User: I have two sequences, and I'd like to learn what makes a binder better against this target.
Target, a ubiquinone biosynthesis protein from Pelagomonadales: MRTTLCAAFASIAAALRTTHRRALLLSPASLYPLAVRAEPLPSGRKELYALVADARRQLDPVPGLLEARKWDSVRAILITPPLSDCWGKNARPLLRDFAAALGDSGGDELAALEAREDAMSHLRYLDMAVYNNVFSPAGGDAAVSASKDLVRQYVELPAQELAASTKALDILVDLGKVK
Starting binder, a nanobody: EVQLVESGGGLVQPGGSLRLSCAASGRTDFIYITAWFRQAPGQEREFVAGINWMGINTLYADSVRGRFTNSRDNSKNTLYLQMNSLRAEDTAVYYCAAIDWPRGLPHLSEEDVDYWGQGTLVTVSS

Computed backbone of the complex, before any changes:
């Protein structure tokens, strides 16, 4: 339950001063490892489960970062594998492969595929919500006229998507603990 | 794949108004930002206005702030640019743009754009 708006101006102002051509030369594909190339996924259930568990743990700092309005830090987490493999554009099929490995070993593949759909959807909308907060500063064109919209935008929407994302990944982790 | 089709360009007198439209089709469910860019003769393409996926947050180039309004029609998957108080220096080809995987910076440059429209010409002349 947070309604503070103070960090958004600082984030956008810093980004607006950076030219994209120079930023690309100074911080290239290392900011987006997936843009360079991705390692193949392992094929075994145990190794796939470890990646799913790692993805879930990547969310552990996110509640505090959202409260602190560290939008760029949250986005950096969301686009880093293995978490980004759960939802991202051109992502490795981590959750699909994990669900198949569960089914091959007697686990509940159908429940895993359902949780996969939930994880993909809510992680994507979490990233979009967080990116929108970085893109458009609270004190920009929208901030003065939309205090109710700002509370929804900065507090409620990201928190709701994080909770749903966390729930979906918790289900996947729990399904993988069996056996 | 996303297709963007601009319309609404034309000849208008200084001080006049014009409304540009950009109809988006294809796989638009992954679009984070839609935007307008423009290119005047002999110049590089420059950012004009952007609007986020939610249709709430907008960003404007300083040269158009207060004169141009970016908006989105949720039901038609269409981006609009209302251009008021037009000046001769606003003469350019206007391009609709979409970004479906941003590189983490809110300042938009043509290097961030994933899809371009073909452009629509706006001429501001007496």
């Amino acid at each position: 339950m947070r309604t503070t708006l103070c960090a958004a101006f600082a984030s956008i102002a810093a980004a607006l001063r950076t030219t994209h051509r120079r930023a690309l030369l100074l911080s290239p594909a290392s900011l987006y490892p997936l843009a360079v190339r991705a390692e193949p996924l392992p094929s075994g259930r145990k190794e796939l489960y470890a990646l799913v568990a790692d993805a879930r743990r990547q969310l552990d700092p996110v509640p505090g970062l959202l409260e602190a309005r560290k939008w760029d830090s949250v986005r950096a987490i969301l686009i880093t594998p293995p978490l980004s493999d759960c939802w991202g554009k051109n992502a490795r099929p981590l959750l699909r492969d994990f669900a198949a490995a569960l089914g091959d070993s007697g686990g509940d593949e159908l429940a895993a595929l359902e949780a996969r759909e939930d994880a993909m959807s809510h992680l994507r909308y979490l990233d979009m919500a967080v990116y929108n907060n970085v893109f458009s500063p609270a004190g920009g064109d929208a901030a003065v006229s939309a205090s109710k919209d700002l509370v929804r935008q900065y507090v409620e929407l990201p928190a709701q998507e994080l909770a749903a994302s966390t729930k979906a990944l918790d289900i996947l982790v729990d399904l993988g603990k069996v056996k | 794949e996303v297709q963007l089709v601009e319309s609404g360009g034309g000849l208008v007198q200084p001080g006049g108004s014009l409304r540009l439209s950009c109809a988006a089709s294809g796989r638009t469910d992954f679009i984070y930002i839609t935007a307008w860019f423009r290119q005047a003769p002999g110049q590089e393409r420059e950012f004009v206005a952007g609007i986020n996926w939610m249709g709430i947050n907008t960003l404007y180039a300083d040269s158009v702030r207060g004169r141009f309004t970016n908006s989105r029609d949720n039901s038609k998957n269409t981006l609009y640019l209302q251009m008021n108080s037009l000046r001769a220096e606003d003469t350019a080809v206007y391009y609709c743009a979409a970004i479906d995987w941003p590189r983490g910076l809110p300042h938009l440059s043509e290097e961030d754009v994933d899809y371009w429209g073909q452009g629509t010409l706006v001429t501001v002349s007496s």
Where does the binder sit?

Reply: Numbering is sequential along each chain, not an antibody scheme. Poses and changes in binding alike come from a structure prediction model's judgement of the interface; nothing here is measured in a lab. The modelled site is mostly helical, with target residues such as R75, Y125, D127, M128, Y131 and F135, plus a loop at W87, G88 and K89. It mixes greasy and aromatic surface with charge: D127 and D141 are acidic, K89 and R124 basic. The binder reaches it with all three CDR loops. Its W101 covers the W87 loop, its D100 pairs with K89, and its Y32 hydrogen-bonds to D127.

User: Start with R103Q in CDR3. The binder's R103 packs against the target's own Y32 and hydrogen-bonds to it through its backbone. Can this swap be regarded as beneficial for engagement of the target?

Reply: Yes, it is predicted to be beneficial, and the candidate becomes the current lead. The pose shifts, and Q103 now makes only slight contact with target R75. Elsewhere, N57 gains a hydrogen bond to Y154 and L105 packs against V134. A neutral side chain may sit more easily near R75 than another positive charge, though that is an inference.

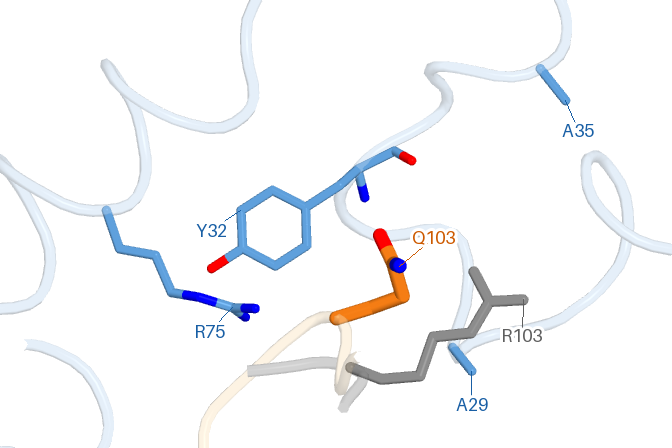
R103Q in close-up, old side chain gray, new one orange and target residues blue, including Y32 and R75. Only one of the repeated predictions is pictured each time, with dashes for its possible hydrogen bonds; some don't hold up in repeat predictions, and the text doesn't count them.

User: Next, M54L+L105P. In the current lead, M54 in CDR2 packs on target L157, and L105 in CDR3 packs on V134. Is binding predicted to be gained or reduced?

Reply: Gained, by the prediction, so both swaps are carried forward. L54 now packs on Y125, M128 and A129, while P105 only grazes Y131. Leucine keeps position 54 greasy, which plausibly suits those neighbors. The swaps come as a pair, so neither can be given the credit.

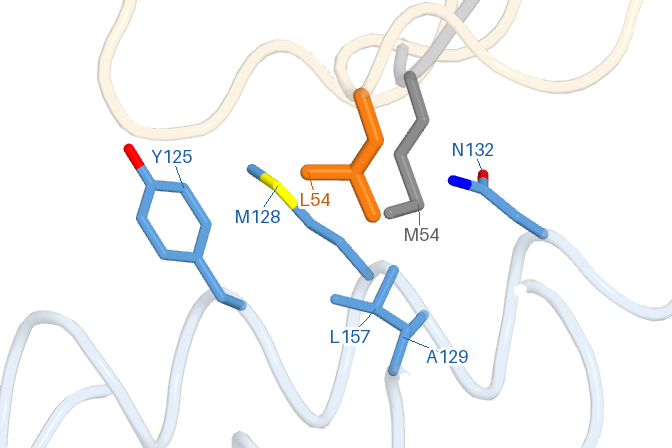
M54L in close-up, with target residues Y125, M128, A129, N132 and L157.

User: Now G104P+P105A, side by side in CDR3. G104 hydrogen-bonds to target Y131 through its backbone, and P105 lies lightly against the same residue. Does this variant lose affinity for the target?

Reply: Yes, a large loss of affinity is predicted, and the current lead stays. The model finds no pose it trusts, so there are no new contacts to interpret. Proline is bulkier and more rigid than glycine, which may disturb the loop at 104, but the paired swap at 105 leaves the cause open.

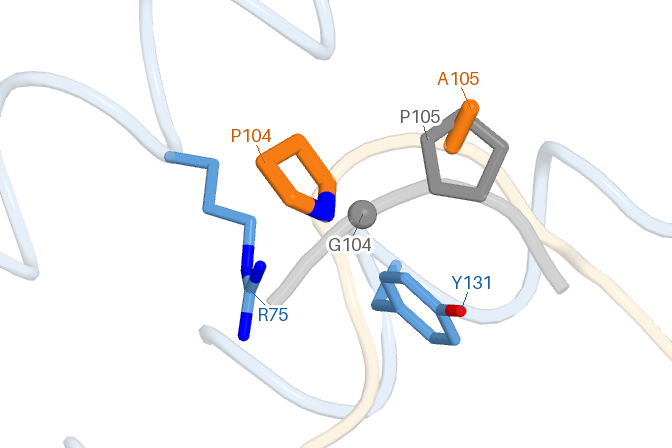
G104P+P105A laid onto the earlier design's pose, with target residues R75 and Y131.

User: What about Y32F+D100Q? The binder's Y32, in CDR1, hydrogen-bonds to target D127 and packs on D127, M128 and Y131. D100, in CDR3, forms a salt bridge with K89. Can the pair be regarded as beneficial?

Reply: No, it is predicted to be strongly detrimental, and the current lead is kept. No reliable pose emerges. Phenylalanine lacks the hydroxyl that tyrosine can offer D127, and glutamine lacks the charge that pairs with K89. Either loss could matter; the candidate can't separate them.

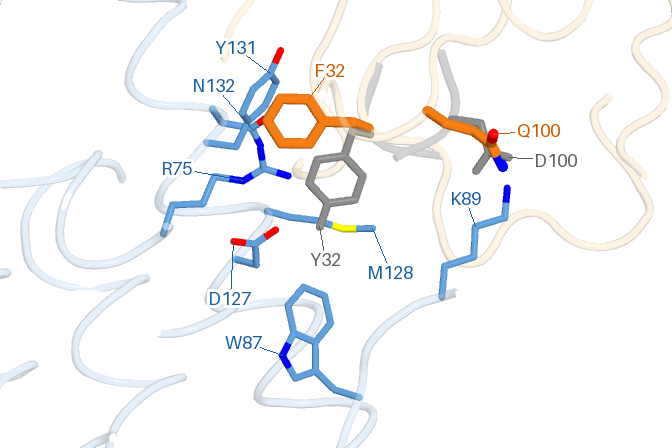
Y32F+D100Q laid onto the earlier design's pose, with target residues including K89, D127, M128 and Y131.

User: Then F30R+I56F. F30, in CDR1, packs on target W87, G88, K89 and R124. I56, in CDR2, just brushes Q153. Is binding predicted to be gained or reduced?

Reply: Reduced, and by a wide margin in the prediction, so the current lead stands. R30 keeps contact with R124 but leaves the W87 loop, and the pose shifts. F56 does find new packing on D149, L150 and Q153, and G104 gains a backbone hydrogen bond to R75. Against that, D29 loses its backbone hydrogen bond to R124, and L54 leaves M128 and A129. Placing R30 beside R124 sets like charges together, a probable cost, although I56F may contribute too.

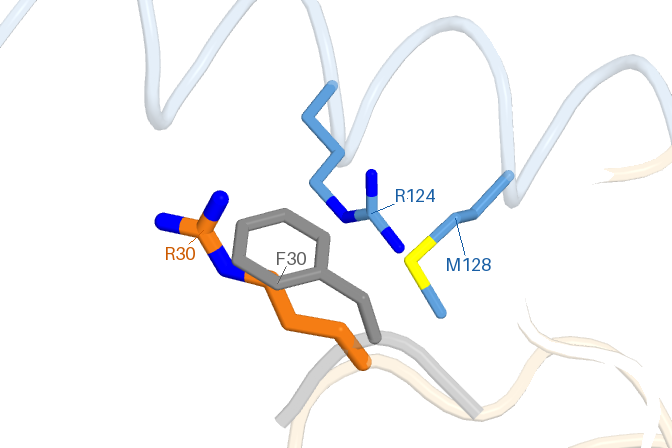
F30R in the new pose with the old binder laid onto it, showing target residues R124 and M128.

User: Take D29I alone. D29 is in CDR1, and its backbone hydrogen-bonds to target R124. Does the variant lose affinity?

Reply: Yes, affinity is predicted to fall sharply, and the swap is dropped. The model gives no dependable pose. The listed contact runs through the backbone, so it doesn't directly explain why the side chain matters. One inference is that isoleucine removes a negative charge that suits the positively charged surroundings of R124.

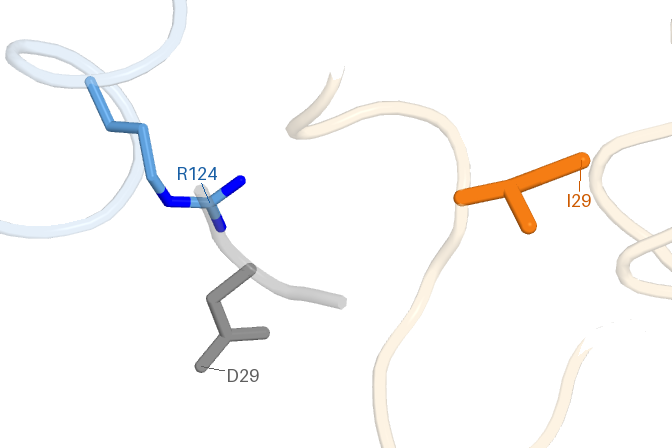
D29I laid onto the earlier design's pose, with target residue R124.

User: And P102G in CDR3? P102 packs on target Y131, and its backbone hydrogen-bonds to R75. Can the swap be regarded as beneficial?

Reply: No, the prediction makes it strongly detrimental, and P102 remains in the current lead. Again there is no trustworthy pose. Glycine has no side chain to cover Y131 and gives the loop more freedom, so lost packing and lost rigidity are both plausible reasons.

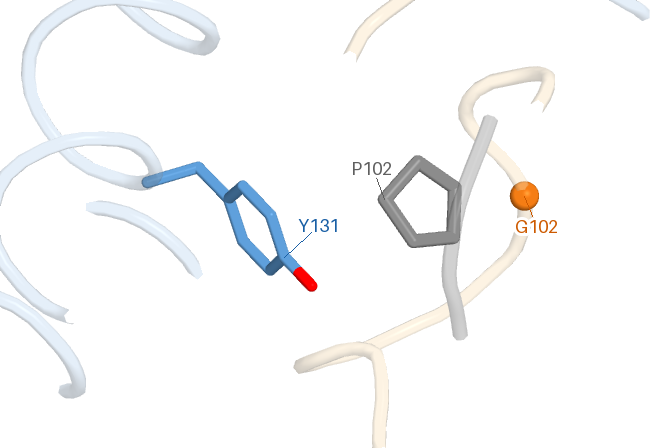
P102G laid onto the earlier design's pose, with target residue Y131.

User: Consider G104N by itself. G104 offers a backbone hydrogen bond to target Y131. Is binding predicted to be gained or reduced?

Reply: Reduced, with a large predicted drop, so G104 stays. N104 packs on R75 instead, and the pose shifts. W53 picks up Y125, but F30 loses W87, G88 and K89. The added side chain may need room that glycine leaves free, pushing the binder off its better arrangement.

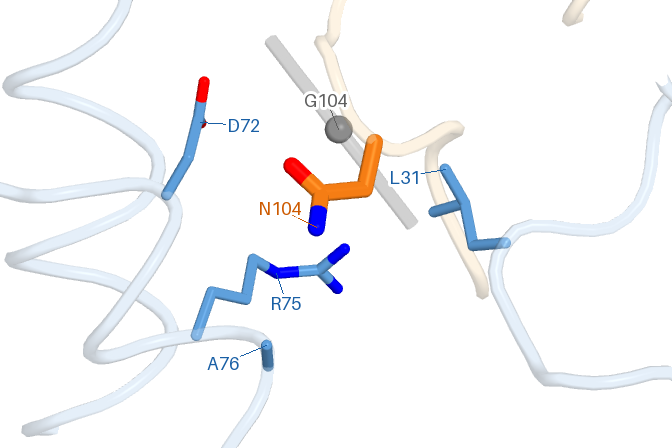
G104N in the new pose with the old binder laid onto it, showing target residues L31, D72, R75 and A76.

User: Back to CDR1 with F30L. F30 packs on target W87, G88, K89 and R124. Does this variant lose affinity?

Reply: Yes, much affinity is predicted to be lost, and the current lead is unchanged. L30 holds on to R124 only. In the shifted pose, G104 gains a backbone hydrogen bond to R75 and P105 packs on the target's Y32, but D29 loses its backbone hydrogen bond to R124 and L54 leaves M128 and A129. Leucine is smaller and not aromatic, so it probably covers the W87 loop less well.

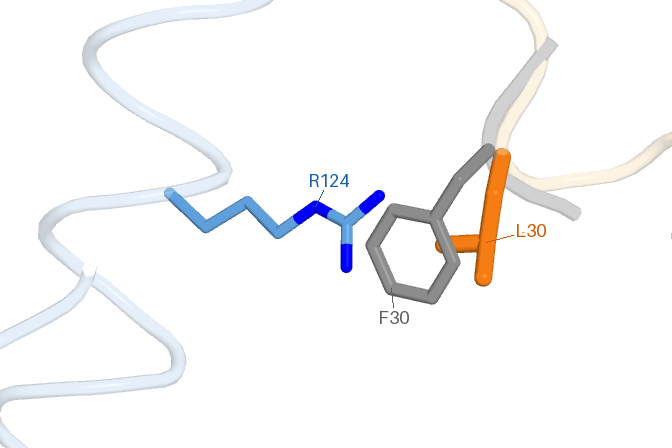
F30L in the new pose with the old binder laid onto it, showing target residue R124.

User: Now Y32L+G104Q. The binder's Y32 hydrogen-bonds to target D127 and packs on D127, M128 and Y131; G104 hydrogen-bonds to Y131 through its backbone. Can the pair be regarded as beneficial?

Reply: No, it is predicted to be heavily detrimental, and neither swap is kept. No pose is reliable. Leucine is greasy but cannot hydrogen-bond to D127 through its side chain, while glutamine adds bulk at 104. The pair doesn't show which matters more.

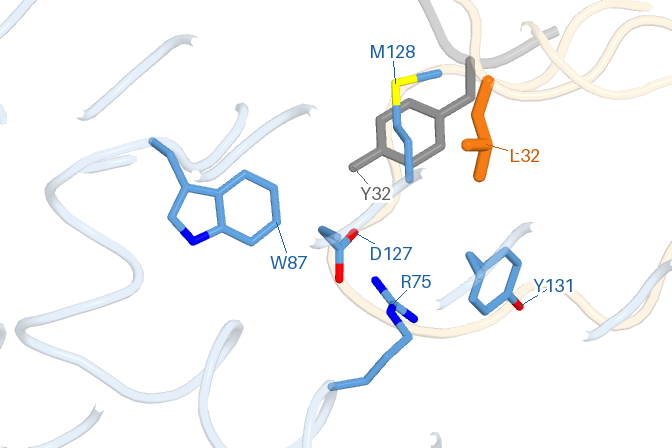
Y32L in close-up, with target residues R75, W87, D127, M128 and Y131.

User: Try W53Y in CDR2. In the current lead, W53 packs on target M128. Is binding predicted to be gained or reduced?

Reply: Gained, according to the prediction, and this candidate becomes the current lead. Y53 packs on both Y125 and M128. There is a price: L54 leaves M128 and A129, and N57 loses a hydrogen bond to the backbone of N132. Tyrosine stays aromatic but is smaller than tryptophan, which may fit better here. The contacts alone don't settle why the balance is favorable.

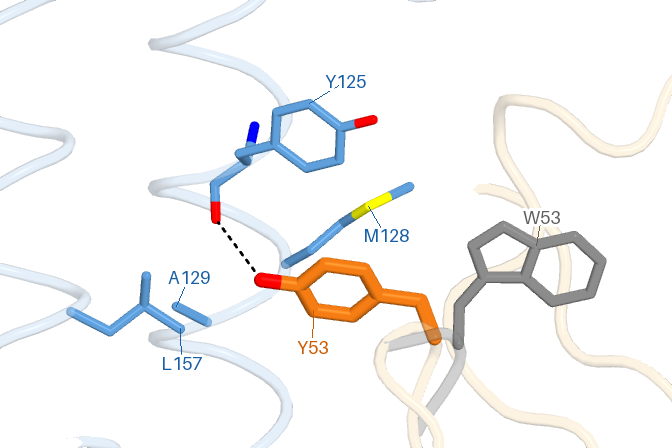
W53Y in the new pose with the old binder laid onto it, showing target residues Y125, M128, A129 and L157.

User: Next is P105K in CDR3. P105 sits lightly against the acidic target residue D72. Does the variant lose affinity?

Reply: Yes, a plain loss of affinity is predicted, so P105 stays. K105 does form a salt bridge with D72, and L54 packs on L157. But the pose shifts, and R65, in the framework, loses its salt bridge with D141. One charge pair seems to be bought at the expense of another.

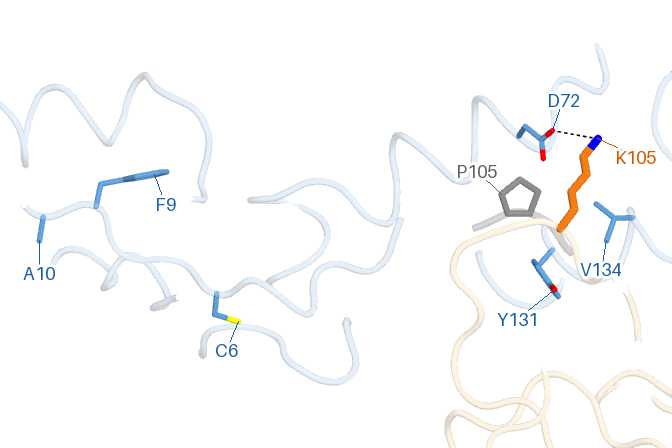
P105K in close-up, with target residues including D72, Y131 and V134.

User: What of W101M in CDR3? W101 packs on target W87, G88 and K89. Can this swap be regarded as beneficial?

Reply: No, it is predicted to be detrimental, plainly rather than drastically, and the current lead holds. M101 touches the same three residues, and the shifted pose even adds packing by T58 on F135 and by P105 on the target's A29 and Y32. The contact list therefore doesn't explain the loss. Methionine lacks tryptophan's broad aromatic surface, which may make its packing poorer.

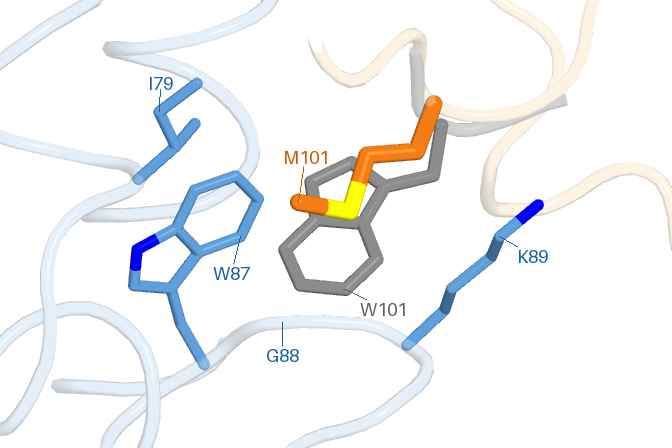
W101M in the new pose with the old binder laid onto it, showing target residues I79, W87, G88 and K89.

User: Then P105Y, with P105 again only lightly against target D72. Is binding predicted to be gained or reduced?

Reply: Reduced, and severely in the prediction, so proline is retained. Y105 packs on the target's S30, Y32 and D72 and hydrogen-bonds to D72, yet the pose shifts and R65 loses its salt bridge with D141. The larger side chain may gain local contacts only by disturbing the rest of the interface.

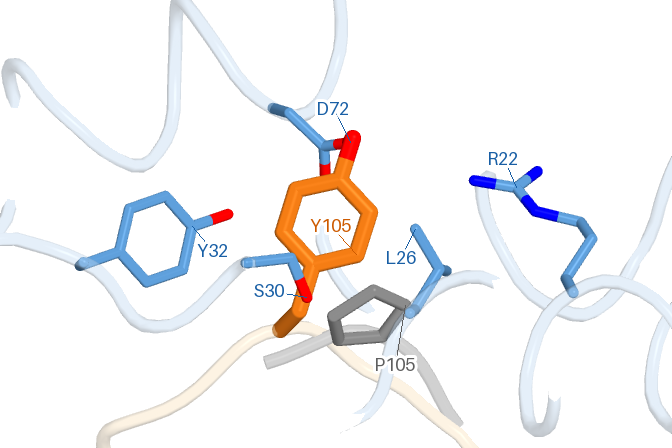
P105Y in the new pose with the old binder laid onto it, showing target residues R22, L26, S30, Y32 and D72.

User: Finally, I33L+G104A. I33, in CDR1, packs on target Y131 and F135, and G104 now hydrogen-bonds to R75 through its backbone. Does this variant lose affinity?

Reply: Yes, affinity is predicted to be lost, by a large amount, and the current lead stays. L33 only skims Y131, while A104 keeps the backbone hydrogen bond to R75. The pose shifts, and N52 loses its hydrogen bond to N132. Leucine's different shape may fill the space near F135 less well, but the alanine could also be responsible.

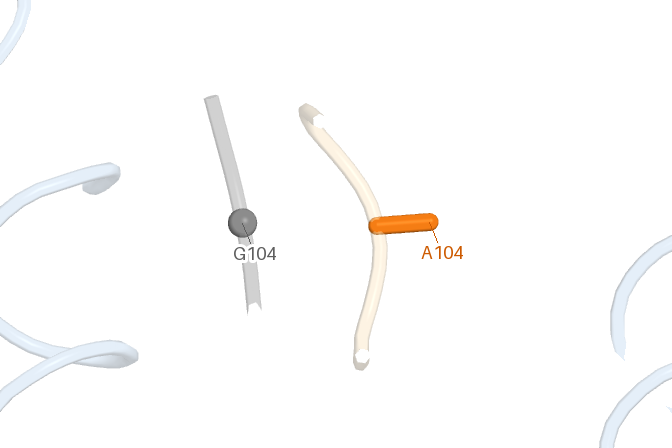
G104A in the new pose with the old binder laid onto it, with no target residue close enough to be drawn.

User: So which design finishes best?

Reply: The W53Y candidate, which combines R103Q, M54L, L105P and W53Y. It is predicted to bind far better than the start, though the model is only moderately confident in its interface.
Final binder: EVQLVESGGGLVQPGGSLRLSCAASGRTDFIYITAWFRQAPGQEREFVAGINYLGINTLYADSVRGRFTNSRDNSKNTLYLQMNSLRAEDTAVYYCAAIDWPQGPPHLSEEDVDYWGQGTLVTVSS

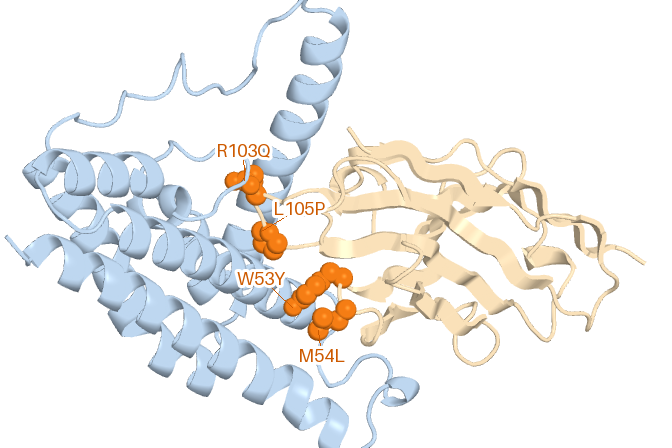
The whole final complex, target pale blue and binder pale orange, with side chains that differ from the start as orange spheres.

User: What does this target want from a binder?

Reply: The predictions favor a broad aromatic side chain on the W87 loop: F30 over leucine, and W101 over methionine. Near M128 and Y125, tyrosine at 53 is favored over tryptophan. Leucine at 54 belongs to a favorable pair, so its own share is unknown.

Charge and polarity should match the target. D29 near R124 is favored over isoleucine, and the D100 pairing with K89 looks worth keeping, as does the Y32 hydrogen bond to D127, though those last two positions were changed only alongside others. Arginine at 30, facing R124, is best avoided. Glutamine at 103 is favored over arginine.

In CDR3, keep P102 for Y131 and keep glycine at 104. Asparagine fails there alone in the predictions, and proline, glutamine and alanine fail in pairs. At 105, compact proline is favored over lysine or tyrosine, even though both gain contacts with D72. I33 against Y131 and F135 also seems worth keeping, with the doubt that its only replacement came with G104A.

The broader lesson is to judge the whole pose: a new contact helps little if it costs the ones already holding the binder in place.